# Side-chain changes in a minibinder against a Saccharibacter DUF2635 protein

The target was a DUF2635 domain-containing protein from Saccharibacter, possibly just one domain of it. All structures and binding effects here were computed from modelled interfaces, not measured.

Target sequence: MFIKPAQSRVVRHPGTLRLLSSDGENVTPSPFWHRLLAVGDVIECAPPSSEPQPSQKLSSALTERRTEEGKTP

Starting binder: SLEAMIERLFAVRSKRERRRILRELLRRMDAMGEGVSEANRREFDSDARQFRIQAELLEEMEEVSREALREFRGWMLVALEIAQAPQ

Structure prediction before any mutation:
């Protein structure tokens, strides 16, 4: 799951206590992170993976998903 | 002392005793918050909330892992440091 600190919130990794990157990080889903999502200390966001991303193509992927399954990344 | 209470969490095998110690640690965290400067209030409140979440998770565990306790101790130390930070 990919999360980042909510605005104006101080969030730390439980194991290292280092600050969570303001740009967001990929973390292993856990009860701790789910609770932080619920209270609003972090927000789930799209990861900036190696590809910039399908957001532009998302609507066409949804529309053509039935026929172009293999083109979706 | 706070360290002694956390060390006791490592030794305790009873869920009832674990909960009692965790409640006392939460009470002490709250008391430390009374002395926190306004400049540090937001950071302390965030760390205290995360500490409380960790405490709730520890209460819900059947067996507390050593990793979970180590993380819990780390949170306590961070909150203490913030409470003592200069304004």
């Amino acid at each position: 799951m990919f999360i980042k600190p909510a605005q104006s919130r101080v969030v730390r990794h439980p194991g290292t206590l280092r600050l969570l990157s303001s740009d967001g990080e990929n973390v292993t889903p856990s009860p701790f992170w789910h609770r932080l999502l619920a209270v609003g200390d972090v927000i789930e966001c799209a990861p900036p993976s190696s590809e910039p991303q399908p957001s532009q193509k998302l609507s066409s992927a949804l529309t053509e998903r039935r026929t172009e399954e293999g083109k979706t990344p | 002392s706070l360290e002694a209470m956390i060390e006791r969490l490592f030794a305790v095998r009873s869920k009832r005793e674990r909960r009692r110690i965790l409640r006392e640690l939460l009470r002490r965290m709250d008391a430390m918050g009374e002395g926190v400067s306004e400049a540090n209030r937001r950071e302390f409140d965030s760390d205290a909330r995360q500490f409380r979440i960790q405490a709730e998770l520890l209460e819900e565990m059947e067996e507390v892992s050593r990793e979970a306790l180590r993380e819990f101790r780390g949170w306590m130390l961070v909150a203490l440091e913030i409470a003592q930070a200069p304004q």

The 87-residue binder sat on the target through its third and fourth helices. Helix 3 ran from the target's Ser8–Arg12 loop to a helix carrying Pro31, Phe32, Arg35 and Leu36, forming salt bridges with Arg12, Arg35 and Asp41. Helix 4 covered target Arg12, Pro14 and Leu17. Each step changed the parent, meaning the best design up to then.

## Step 1: Arg49→Ile and Leu57→Lys

The predicted effect of this pair on binding was strongly detrimental. Binder Arg49 had formed a salt bridge with target Asp41, while Leu57 lay against target Pro31 and Phe32. The variant could not be placed reliably, so whether the lost charge or the added one mattered more stayed open. The parent was kept.

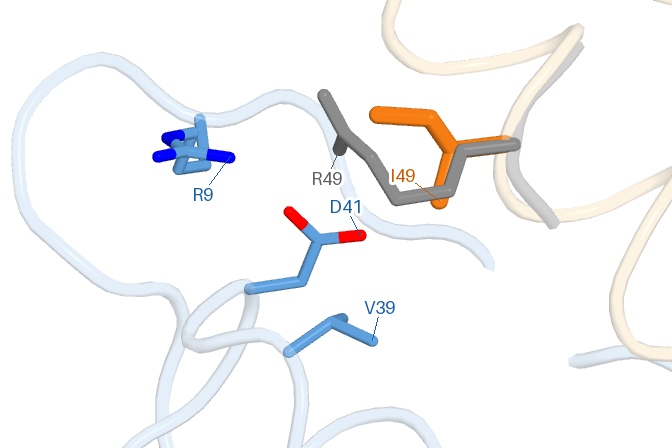
Arg49→Ile overlaid on the parent's pose by target Arg9, Val39 and Asp41, with the old side chain gray, the new one orange and target residues blue. Throughout, dashed lines are the polar contacts of just the one model drawn; the text counts only contacts that most of the models share.

## Step 2: Leu57→Arg

For Leu57→Arg alone, the predicted call was reduced binding, and it was dropped. Again no dependable pose emerged. A positive charge probably suits neither the nonpolar surface of target Pro31 and Phe32 nor the nearby Arg35.

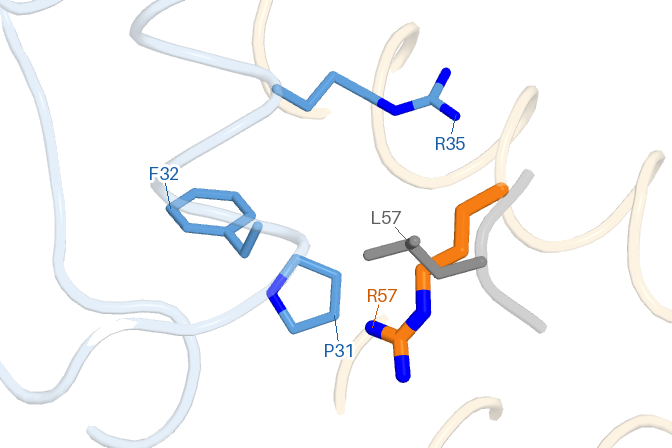
Leu57→Arg beside target Pro31, Phe32 and Arg35.

## Step 3: Trp75→Tyr

The Trp75→Tyr variant showed improved predicted binding and became the parent. Tyrosine kept tryptophan's contacts with target Arg12, Pro14, Leu17 and Phe32 and added a hydrogen bond to the Arg12 backbone. Binder Ser46 also gained one to the target Val10 backbone. The smaller ring may have let the surfaces settle together.

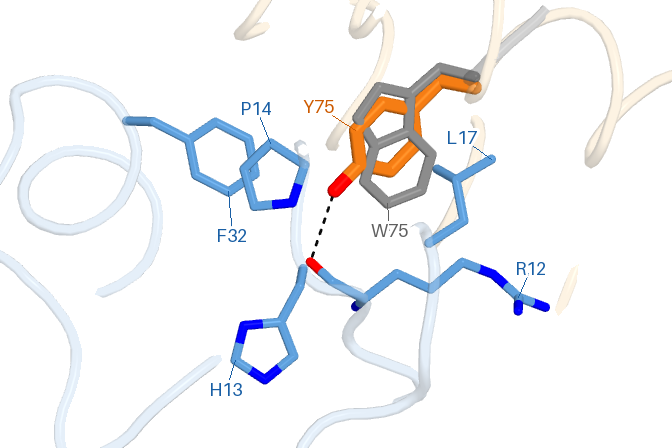
Trp75→Tyr, with the old binder overlaid on the new pose, among target Arg12, Pro14, Leu17 and Phe32.

## Step 4: Ser46→Phe, Gln50→His and Val78→Leu

The model estimated that these changes boosted binding, and all were carried forward. Phe46 gave up serine's backbone hydrogen bond but spread across target Arg9, Val10 and Asp41. His50 traded glutamine's bonds to the target Val10 and Arg12 backbone for one to Asp41, while touching Val11, Phe32 and Leu36. Leu78 reached target Leu17 as well as Arg12. Broader packing may have outweighed the losses, though no single change could be credited.

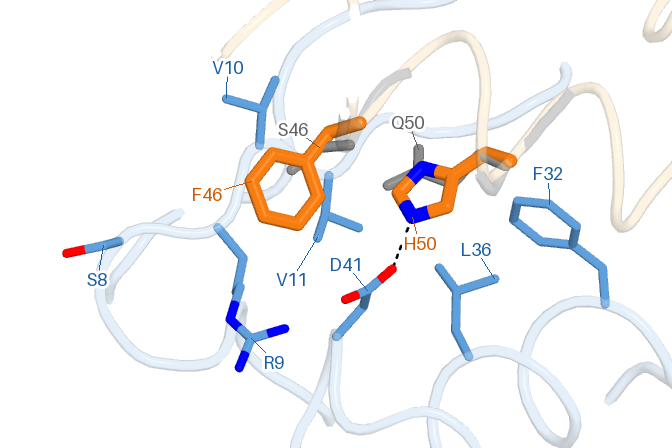
Gln50→His and Ser46→Phe among target Arg9, Val10, Val11, Phe32, Leu36 and Asp41.

## Step 5: Asp47→Glu, Tyr75→His and Leu78→Val

The computed effect of this set was unfavorable, so the parent stayed. Glu47 kept the salt bridge to target Arg12 but no longer packed against it. His75 lost tyrosine's backbone hydrogen bond and its contact with target Leu17, while Val78 kept leucine's partners. Thinner coverage of this loop is a plausible cause.

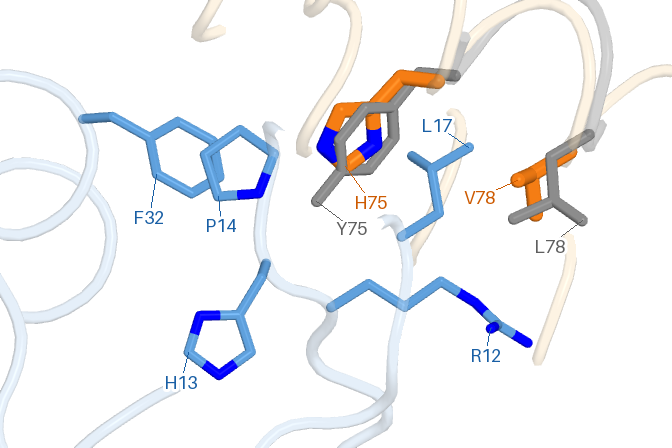
Tyr75→His and Leu78→Val near target Arg12, Pro14 and Leu17.

## Step 6: Gln54→Leu

Gln54→Leu came back with a prediction of enhanced binding and was adopted. Both side chains rested on target Phe32, so the partner was unchanged. Leucine likely gave that aromatic ring a better nonpolar surface than an amide could.

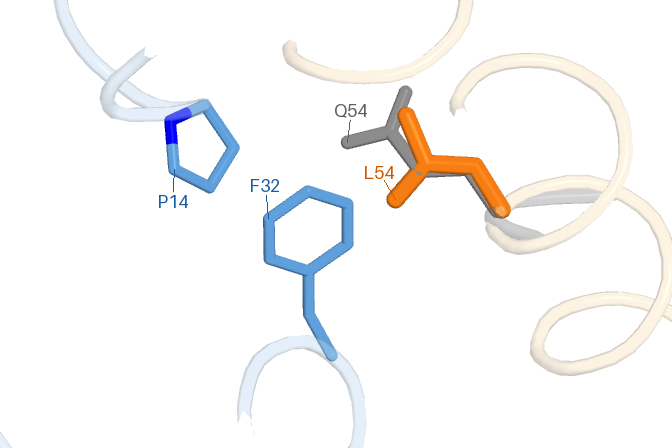
Gln54→Leu near target Phe32 and Pro14.

## Step 7: Leu26→Ala, Leu54→Ile and Leu57→Ile

This variant showed reduced binding in the model and was set aside. Binder position 26 had no persistent target contact either way. Ile54 stayed on target Phe32, and Ile57 added Arg35 to Pro31 and Phe32. Those contacts do not explain the decline; β-branched side chains or weaker internal packing might have unsettled the binder's helices.

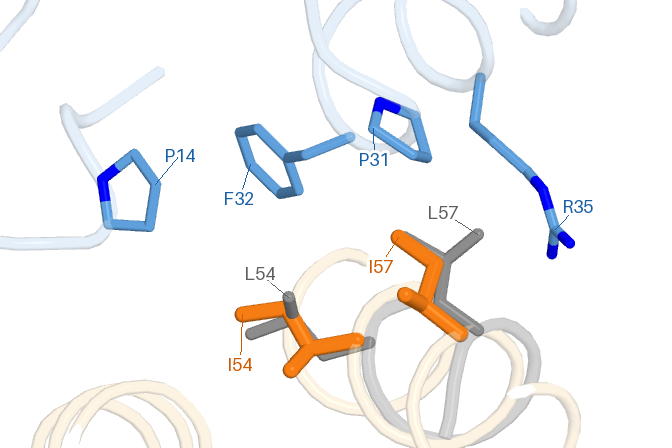
Leu57→Ile and Leu54→Ile near target Pro31, Phe32 and Arg35.

## Step 8: Leu2→Met and Gln84→Ala

The model estimated that this pair strengthened binding, and it joined the parent. Neither binder position, in helices 1 and 4 respectively, touched the target consistently before or after, so the contacts offer no explanation.

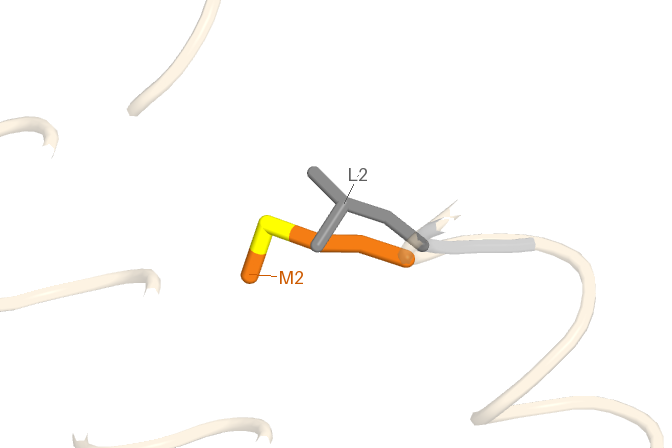
Leu2→Met, with no target residue close enough to draw.

## Step 9: Glu60→Asp, Glu71→Asp and Tyr75→Phe

The predicted effect of these changes was detrimental, and none was kept. Asp60 still paired with target Arg35, Asp71 still touched Pro14, and Phe75 still covered Pro14 and Leu17. Binder Leu78, however, lost contact with target Leu17. Shorter acids or the missing hydroxyl may have shifted the fit.

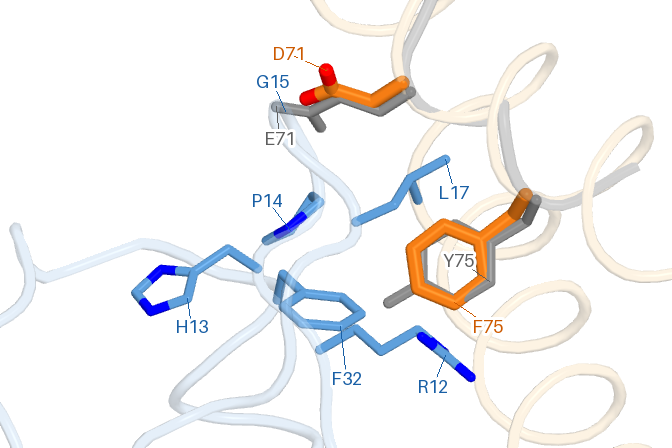
Tyr75→Phe and Glu71→Asp near target Arg12, Pro14, Gly15 and Leu17.

## Step 10: His50→Met

The predicted call on His50→Met was sharply reduced binding, leaving the parent in place. Histidine had nestled among target Val11, Phe32 and Leu36 while hydrogen bonding to Asp41. The variant had no trustworthy pose. Methionine cannot donate that bond, suggesting this site needs more than a greasy filler.

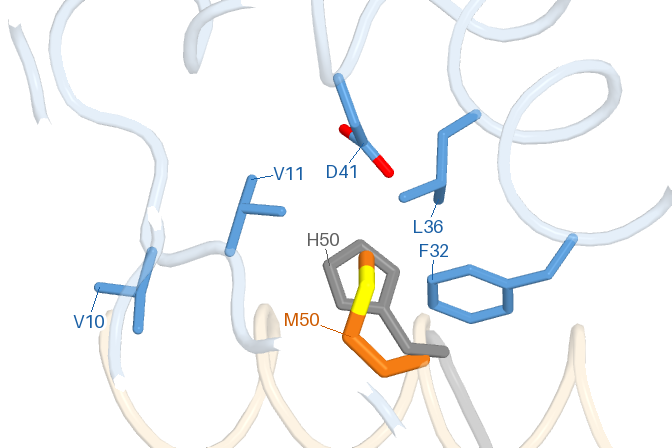
His50→Met among target Val10, Val11, Phe32, Leu36 and Asp41.

## Step 11: Asn40→His and Arg42→Val

This variant showed improved modelled binding and became the parent. Binder position 40 made no lasting target contact with either residue. Arg42 had touched target Ser8 and hydrogen bonded to its backbone, whereas Val42 only grazed Val10. The contacts do not account for the gain, although removing positive charge near an arginine-rich target loop might have helped.

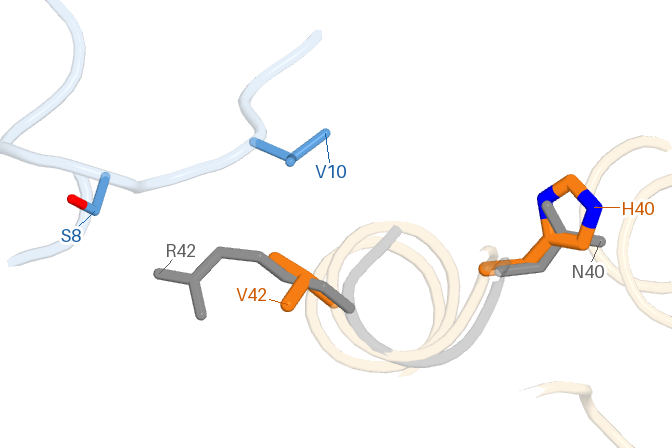
Arg42→Val and Asn40→His near target Ser8 and Val10.

## Step 12: Phe46→Leu, His50→Asp and Arg70→Leu

The model estimated that this set greatly diminished binding, and it was discarded. No convincing pose was found. Binder Arg70 had only brushed target Gly15, but Phe46 and His50 had both contacted target Asp41. An aspartate at 50 could repel that residue, though its share of the loss was not isolated.

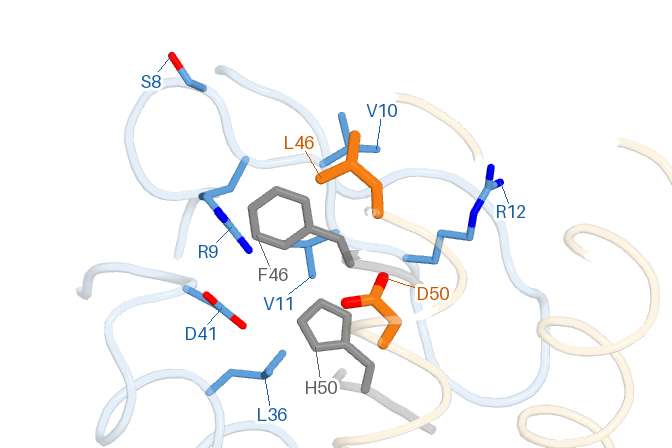
His50→Asp and Phe46→Leu near target Arg9, Val10, Val11, Leu36 and Asp41.

## Step 13: Phe46→Ser and Ile53→Val

The computed effect of this pair was strongly unfavorable, so the parent stood. Ser46 regained its hydrogen bond to the target Val10 backbone but lacked phenylalanine's contacts with Arg9 and Asp41. Val53 met the same target residues as isoleucine, Phe32, Arg35 and Leu36, with one carbon fewer. Either change could have loosened the packing.

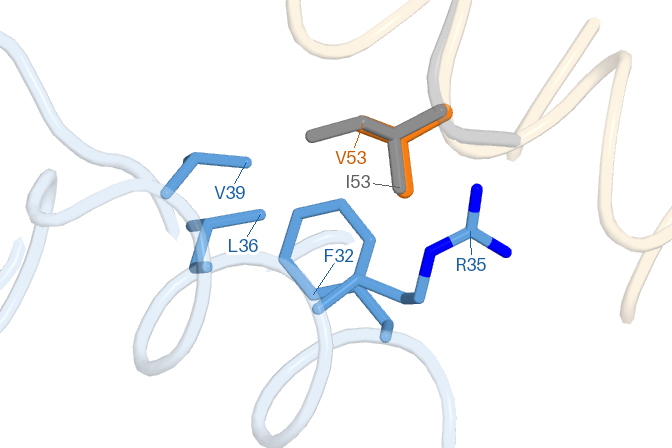
Ile53→Val beside target Phe32, Arg35, Leu36 and Val39.

## Step 14: Leu54→Asn

Leu54→Asn drew a prediction of much weaker binding and was not kept. Asparagine still touched target Phe32, but offered it a short, polar side chain. Together with the earlier glutamine comparison, this suggests that the ring prefers a hydrocarbon neighbor to an amide.

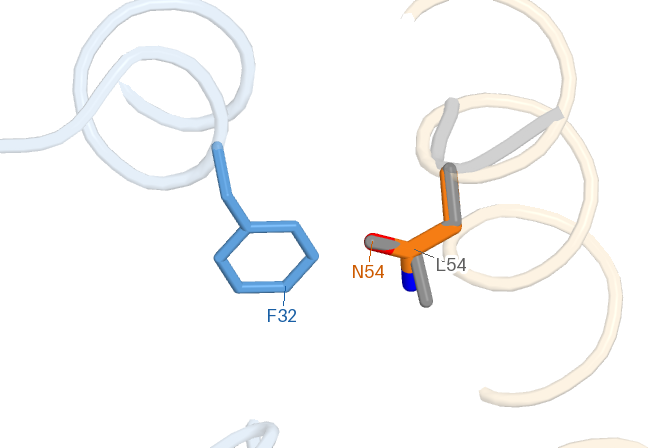
Leu54→Asn beside target Phe32.

## Step 15: Leu78→Phe

The Leu78→Phe variant showed greatly reduced predicted binding, and leucine stayed. Both residues lay against target Arg12 and Leu17, so the partners alone do not explain it. The larger, rigid ring may have fitted poorly between them.

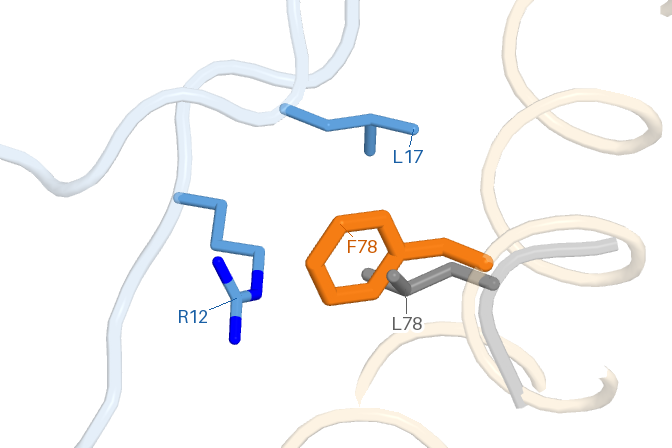
Leu78→Phe beside target Arg12 and Leu17.

## Step 16: Phe46→Ala and Leu78→His

The model estimated that these changes cut binding substantially, and the parent was retained. Ala46 reached only target Val10, giving up Arg9 and Asp41. His78 kept leucine's partners and added a hydrogen bond to target Arg12. That bond apparently could not offset the smaller side chain at 46, a ring at 78, or both.

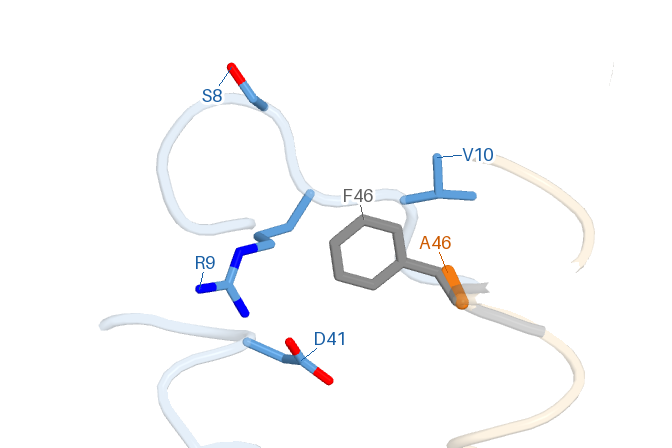
Phe46→Ala near target Ser8, Arg9, Val10 and Asp41.

## The resulting design

The best design was the one from step 11, predicted to bind far better than the start and with a confidently modelled interface. It carried Leu2→Met, Asn40→His, Arg42→Val, Ser46→Phe, Gln50→His, Gln54→Leu, Trp75→Tyr, Val78→Leu and Gln84→Ala.

Final binder: SMEAMIERLFAVRSKRERRRILRELLRRMDAMGEGVSEAHRVEFDFDARHFRILAELLEEMEEVSREALREFRGYMLLALEIAAAPQ

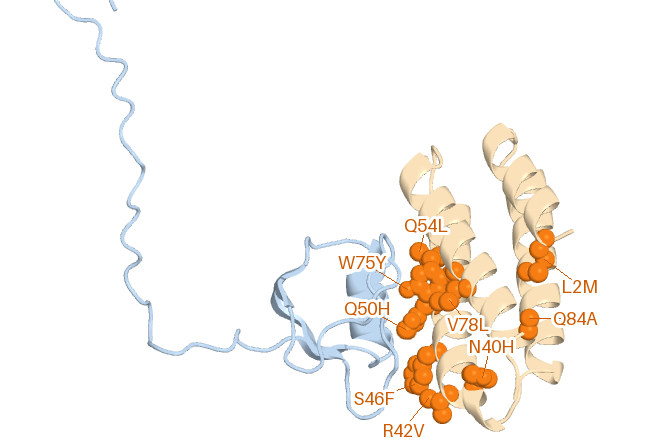
The final complex, with the target pale blue, the binder pale orange and side chains that differ from the start as orange spheres.

## What this target wants from a binder

The predictions favor nonpolar side chains around target Phe32, supplied by binder Ile53, Leu54 and Leu57. Beside them, they favor His50, which combines packing with a hydrogen bond to target Asp41. Phe46 over target Arg9 and Val10 also looks useful, although it was never changed alone. On helix 4, they favor Tyr75 over tryptophan against target Pro14 and Leu17, and a medium aliphatic residue such as Leu78 against Arg12 and Leu17.

Complementary charges framed this core: binder Glu43 and Asp47 paired with target Arg12, Glu56 and Glu60 with Arg35, and Arg49 with Asp41. Their individual contributions were not tested.

The predictions argue against positive charge at binder position 57, amides at 54, methionine at 50 and phenylalanine at 78. Less directly, they also discourage an acid at 50 and smaller side chains at 46.